Target, a DUF951 domain-containing protein: MEDKNFGLYDIVEMKKQHPCGTNRWKIVRMGADIRIKCEGCGHSVLLPRREFTRKMKKVLVKHEES

Starting antibody Fv, heavy (HC) and light (LC) chains each numbered sequentially: VH: QVQLVQSGAEVKKPGSSVKVSCKASGGTDRYIIFSWVRQAPGQGLEWMGWIIPFRGRTNYAQKFQGRVIITADESSNTAYMELNSLKSEDTAVYYCAKFEQLSDSSGYYDEAFVLGIWGQGTMVTVSS VL: DIVLTQTPLSLPVSLGDQASISCRSSQSVKGFFGGDVLHWYLQKPGQSPKLLIYKVSNRFSGVPDRFSGSGSGTDFTLKISRVEAEDLGVYFCSQDVNWKSITFGAGTKLELK

All structures and outcomes here are computed predictions, with no experimental confirmation.

## Step 1

When HC I33S + HC R55Q + HC F99N + LC W99K is introduced into the starting design, predicted binding is greatly weakened. Beforehand, HC R55 hydrogen-bonds to target T22 and the C20 backbone, HC I33 and F99 lie by target H43, and LC W99 covers target H18, P19, C20 and H43. The variant has no reliable pose. Lost aromatic surface may contribute, but no swap is isolated.

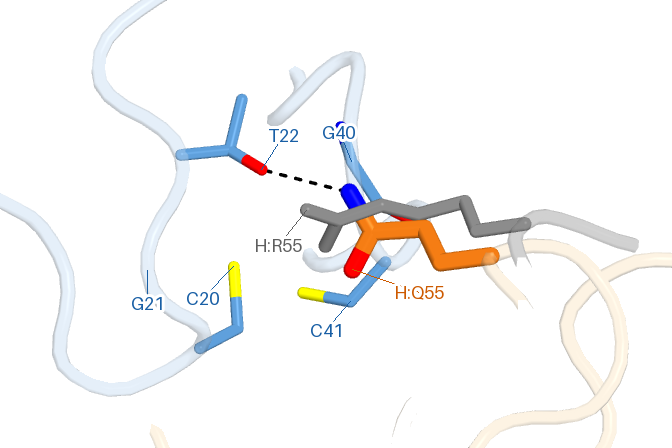
HC R55Q near target C20, T22 and G40, with the old side chain gray, the new one orange and target residues blue. Throughout, dashed lines are the polar contacts of just the one model drawn; only those that persist from model to model count as bonds in the text.

## Step 2

In a word, the prediction for HC Y109R + HC E111R is neutral. In CDR-H3, position 109 trades contact with target L47 for a salt bridge to target E51. Position 111 loses its hydrogen bond to target H43 and brings positive charge near target R35. Attraction and repulsion may cancel, and the start remains the running best.

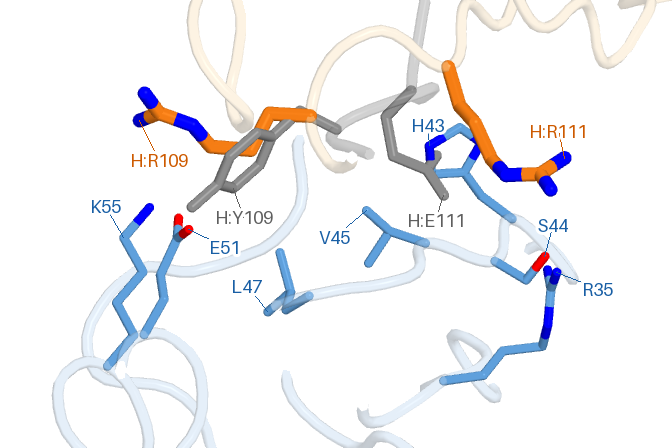
HC Y109R + HC E111R with target R35, H43, L47 and E51.

## Step 3

For this binder, HC S103Y is predicted to be binding-neutral. The CDR-H3 serine has no lasting contact, and tyrosine only grazes target R35. HC D110 gains a backbone hydrogen bond with target H43, to no evident benefit. The swap is not kept.

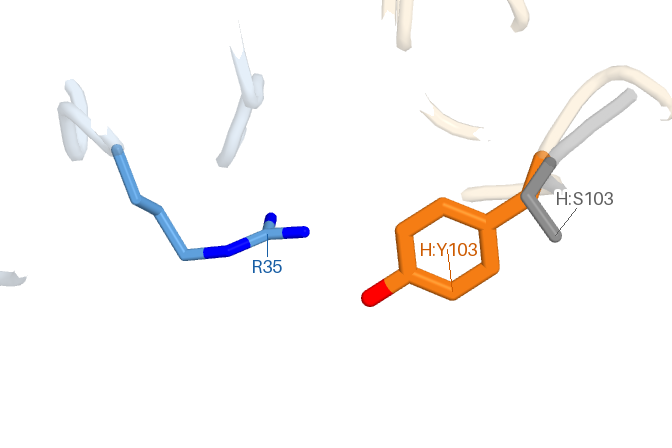
HC S103Y beside target R35.

## Step 4

The HC Y108N + HC E111L + LC F60A + LC W99P variant is predicted to bind worse. It removes the HC Y108 ring, which hydrogen-bonds to target D33 and lies along target L46, L47 and P48. Also gone are the HC E111 carboxylate at target H43 and the CDR-L3 tryptophan, while LC F60 has no regular contact to lose. The new pose is too uncertain to apportion blame.

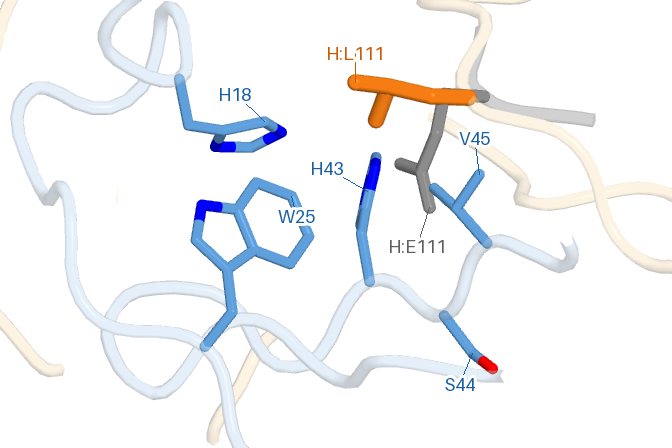
HC E111L with target H43, S44 and V45.

## Step 5

When HC Y31K + LC W99L enters the running best, modelled binding weakens, and no trustworthy pose emerges. HC Y31 in CDR-H1 ordinarily rests against target K37, C41 and G42, so lysine might be repelled by that K37. Leucine may also be too small to replace tryptophan over the target's H18–C20 loop.

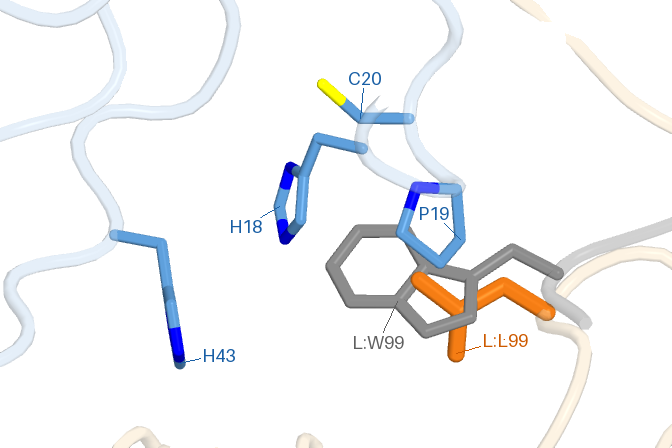
LC W99L with target H18, P19, C20 and H43.

## Step 6

Summed up in a word, LC F32Y is predicted to be better. The CDR-L1 phenylalanine lies along target K16, Q17, H18 and P19. Tyrosine keeps that footprint, reaches target W25 and hydrogen-bonds to the target K16 backbone. Its hydroxyl plausibly adds a polar anchor without sacrificing ring contact. HC D110 also gains a salt bridge to target R35. The swap carries forward.

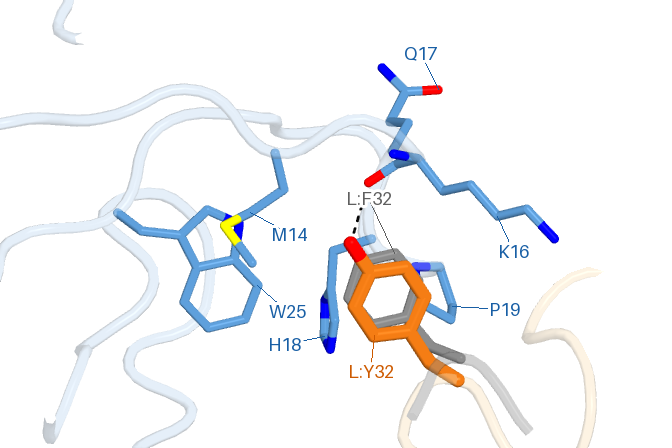
LC F32Y with target K16–P19 and W25.

## Step 7

For this binder, HC Y31R + HC E111N hinders predicted binding. HC Y31 contacts target K37 and G40–G42, whereas arginine finds no stable partner. HC N111 stays against target H43 and adds a backbone hydrogen bond, so the lost tyrosine seems the likelier cause, though it is not tested alone.

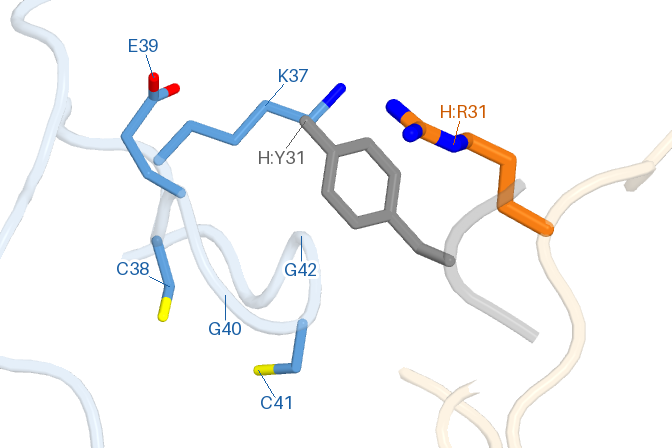
HC Y31R with target K37–G42.

## Step 8

The HC I32Y + HC E111Y + HC F113M + LC Y32W variant binds worse in the prediction. LC W32 extends its contacts to target M14 and hydrogen-bonds to the target K16 and Q17 backbones. However, HC Y111 only brushes target H43, HC M113 leaves it, and HC position 32 stays off the interface. The HC R57 bond to target C20 and the HC D110 salt bridge also disappear. These heavy-chain losses may outweigh any light-chain gain.

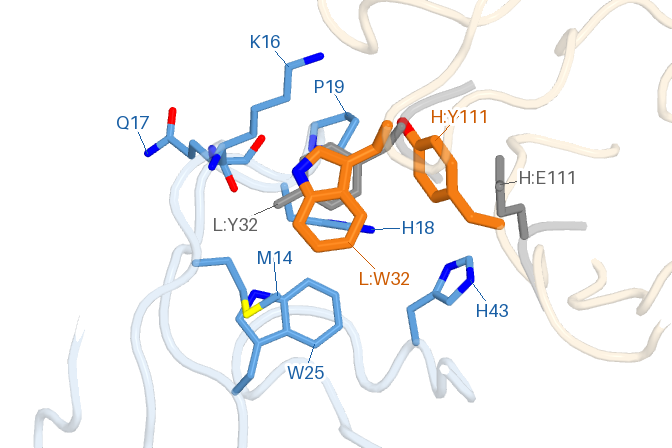
LC Y32W + HC E111Y with target M14, K16, Q17 and H43.

## Step 9

When HC R57K + HC Q101N is introduced, predicted binding improves. In CDR-H2, lysine gives up arginine's backbone bond to target C20 and its contact with target G21. In CDR-H3, asparagine stays against target H43 and S44 and keeps the S44 backbone bond, exchanging a hydrogen bond to H43 for one to the target G42 backbone. The shorter amide may fit this strand better, but neither swap is isolated and some contacts elsewhere are lost. Both carry forward.

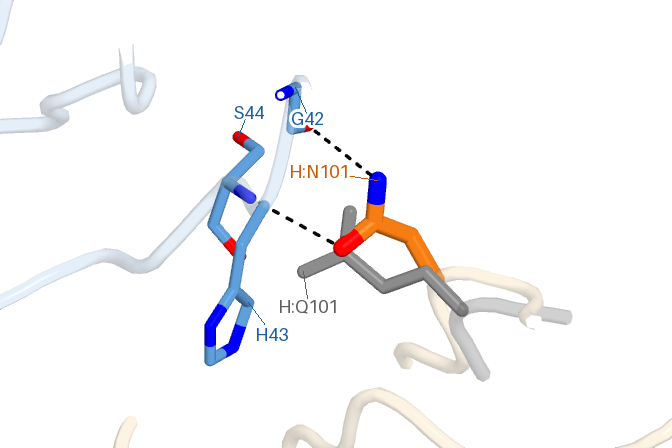
HC Q101N with target G42, H43 and S44.

## Step 10

My one-word summary of the prediction for HC W50L + HC S103Y + HC F113Y + LC N98S is better. HC Y113 keeps phenylalanine's contact with target C41 and H43 and adds a hydrogen bond to the C41 backbone. HC Y103 settles against target R35 and S44, where serine makes no contact. HC L50 loses a marginal touch on target C20, and LC position 98 remains uninvolved.

The tyrosines are plausible contributors. Since HC S103Y alone is neutral in step 3, any benefit from it probably depends on its surroundings. All four swaps join the running best.

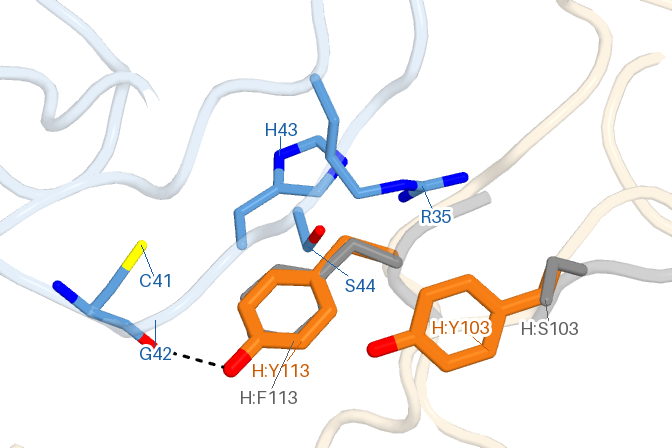
HC F113Y + HC S103Y with target R35, C41, H43 and S44.

## Step 11

For this binder, HC R55N + HC N101L + HC Y109S + HC E111P severely hinders computed binding. In the running best, HC Y109 now hydrogen-bonds to target D33 and contacts target L46 and P48, while HC E111 pairs with target R35 and bonds to the target L46 backbone.

Serine merely skims target P48 and E51, and proline offers only nonpolar contact with target V45 and L47. HC L101 loses the backbone bond to target S44, HC N55 loses that to target C20, and the pose shifts. These polar links probably help hold the loops in register.

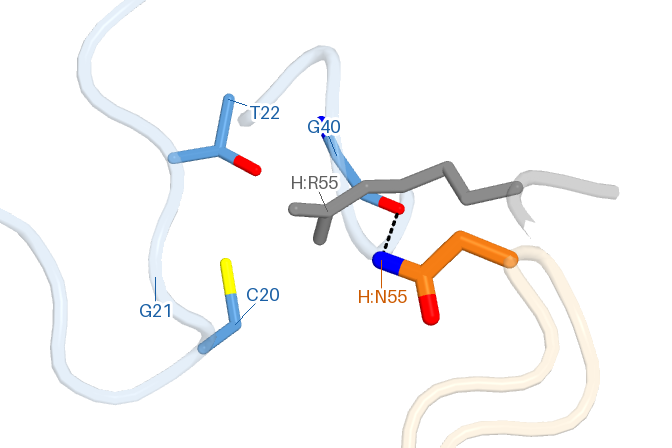
HC R55N with target C20, G21, T22 and G40.

## Step 12

The HC I52N + HC F54V + LC Y32T + LC W99R variant is expected to bind far worse and cannot be placed reliably. In CDR-H2, HC I52 originally meets target C20 and HC F54 meets target G40, while both LC rings cover target H18 and P19. Smaller or more polar replacements presumably leave these target loops poorly covered.

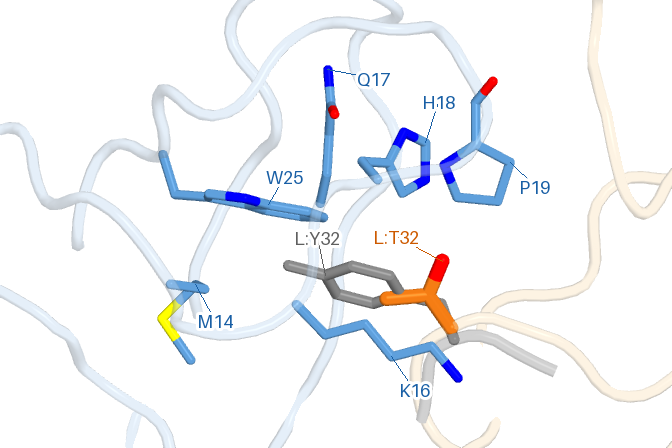
LC Y32T with target K16–P19 and W25.

## Step 13

When LC Y32E alone is introduced, predicted binding falls sharply, leaving no dependable pose. The tyrosine spans target K16–P19 and W25 and bonds to the K16 backbone. Glutamate has no ring and normally cannot donate a hydrogen bond. With phenylalanine workable and tyrosine better, this patch appears to want an aromatic face, despite the nearby target lysine.

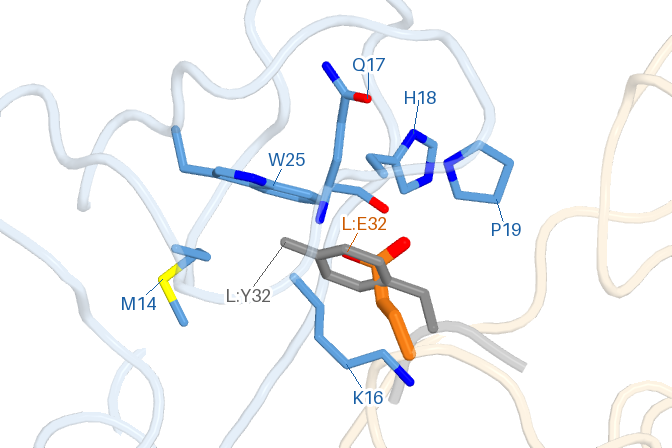
LC Y32E with target K16, H18, P19 and W25.

## Step 14

Put briefly, the prediction for HC I52F + HC N101I is much worse. Phenylalanine may crowd the spot where HC I52 meets target C20, and isoleucine lacks an amide for bonding to the target S44 backbone. With the new placement uncertain, both explanations remain guesses.

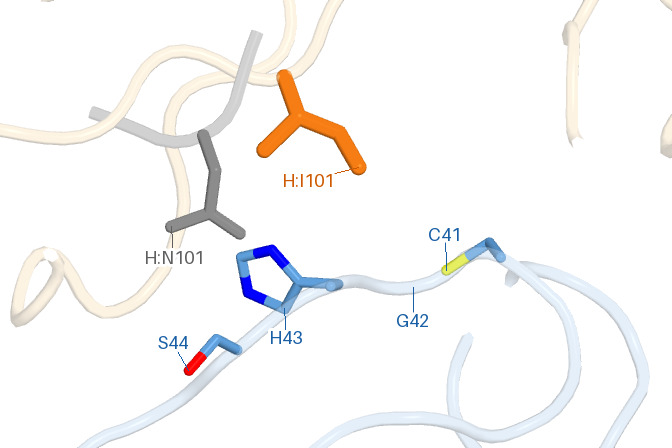
HC N101I with target C41–S44.

## Step 15

For this binder, HC N101Y + HC Y108K + HC Y109N + HC E111L greatly hinders modelled binding. CDR-H3 loses its amide at target S44, its rings at target D33 and its negative charge at target R35. No credible pose results, possibly because so much of the loop's hold on the target strands goes at once.

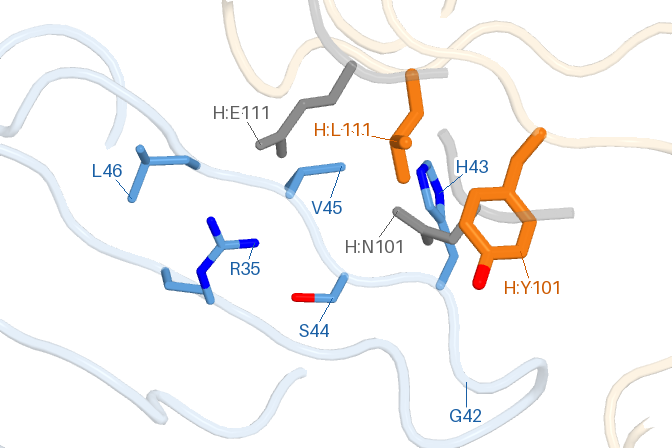
HC N101Y + HC E111L with target R35 and G42–L46.

## Step 16

The HC R55S + HC Y109T + HC A112T + HC Y113A variant is predicted to bind far worse. HC S55 loses the backbone bonds to target C20 and G40, HC T109 leaves target D33 for V45, and HC A113 no longer reaches target C41 or H43. The HC E111 salt bridge also goes. HC T112 meets target H43 more fully than alanine does, apparently too little to compensate.

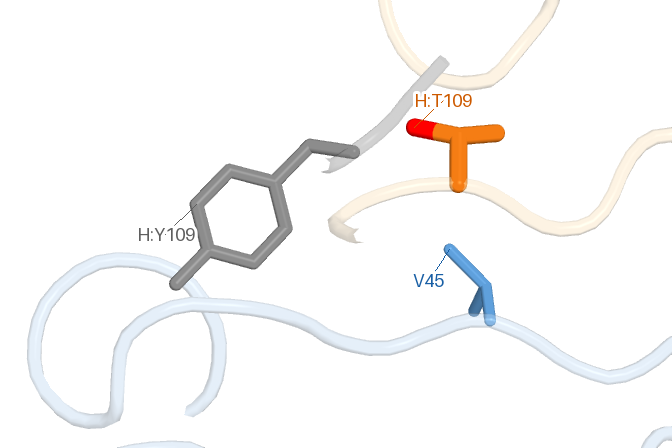
HC Y109T near target V45, with the old binder overlaid on the new pose.

## The overall best

The step 10 design is best, carrying HC W50L + HC R57K + HC Q101N + HC S103Y + HC F113Y + LC F32Y + LC N98S. It is predicted to bind far better than the start, with moderate confidence in its interface.

Final sequence: VH: QVQLVQSGAEVKKPGSSVKVSCKASGGTDRYIIFSWVRQAPGQGLEWMGLIIPFRGKTNYAQKFQGRVIITADESSNTAYMELNSLKSEDTAVYYCAKFENLYDSSGYYDEAYVLGIWGQGTMVTVSS VL: DIVLTQTPLSLPVSLGDQASISCRSSQSVKGYFGGDVLHWYLQKPGQSPKLLIYKVSNRFSGVPDRFSGSGSGTDFTLKISRVEAEDLGVYFCSQDVSWKSITFGAGTKLELK

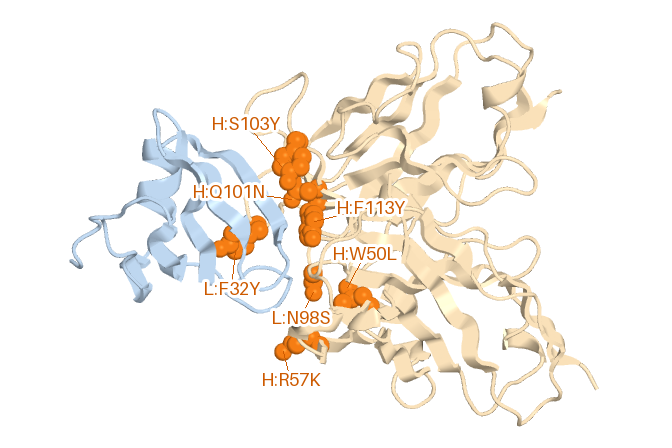
The final complex, with the target pale blue, the binder pale orange and side chains that differ from the start as orange spheres.

## What this target wants

The predictions favor aromatic cover over the target's loops, combined with hydrogen bonds to its backbone. The clearest case is LC Y32 on target K16–P19 and W25, supported by single swaps.

Other preferences are inferred from grouped swaps. They point to tryptophan at LC 99 over target H18–C20, tyrosines at HC 31 and 113 around target C41, and arginine at HC 55 bridging the target C20 and G40 backbones. Along the target strands, they favor a short amide at HC 101 for target S44, tyrosines at HC 108 and 109 near target D33, and glutamate at HC 111 opposite target R35, although the starting design tolerates arginines at HC 109 and 111 together.

The predictions argue against charge in place of the rings at LC 32, LC 99 or HC 31, against hydrophobic or bulky residues at HC 101, and against shortening HC R55 or HC Y113.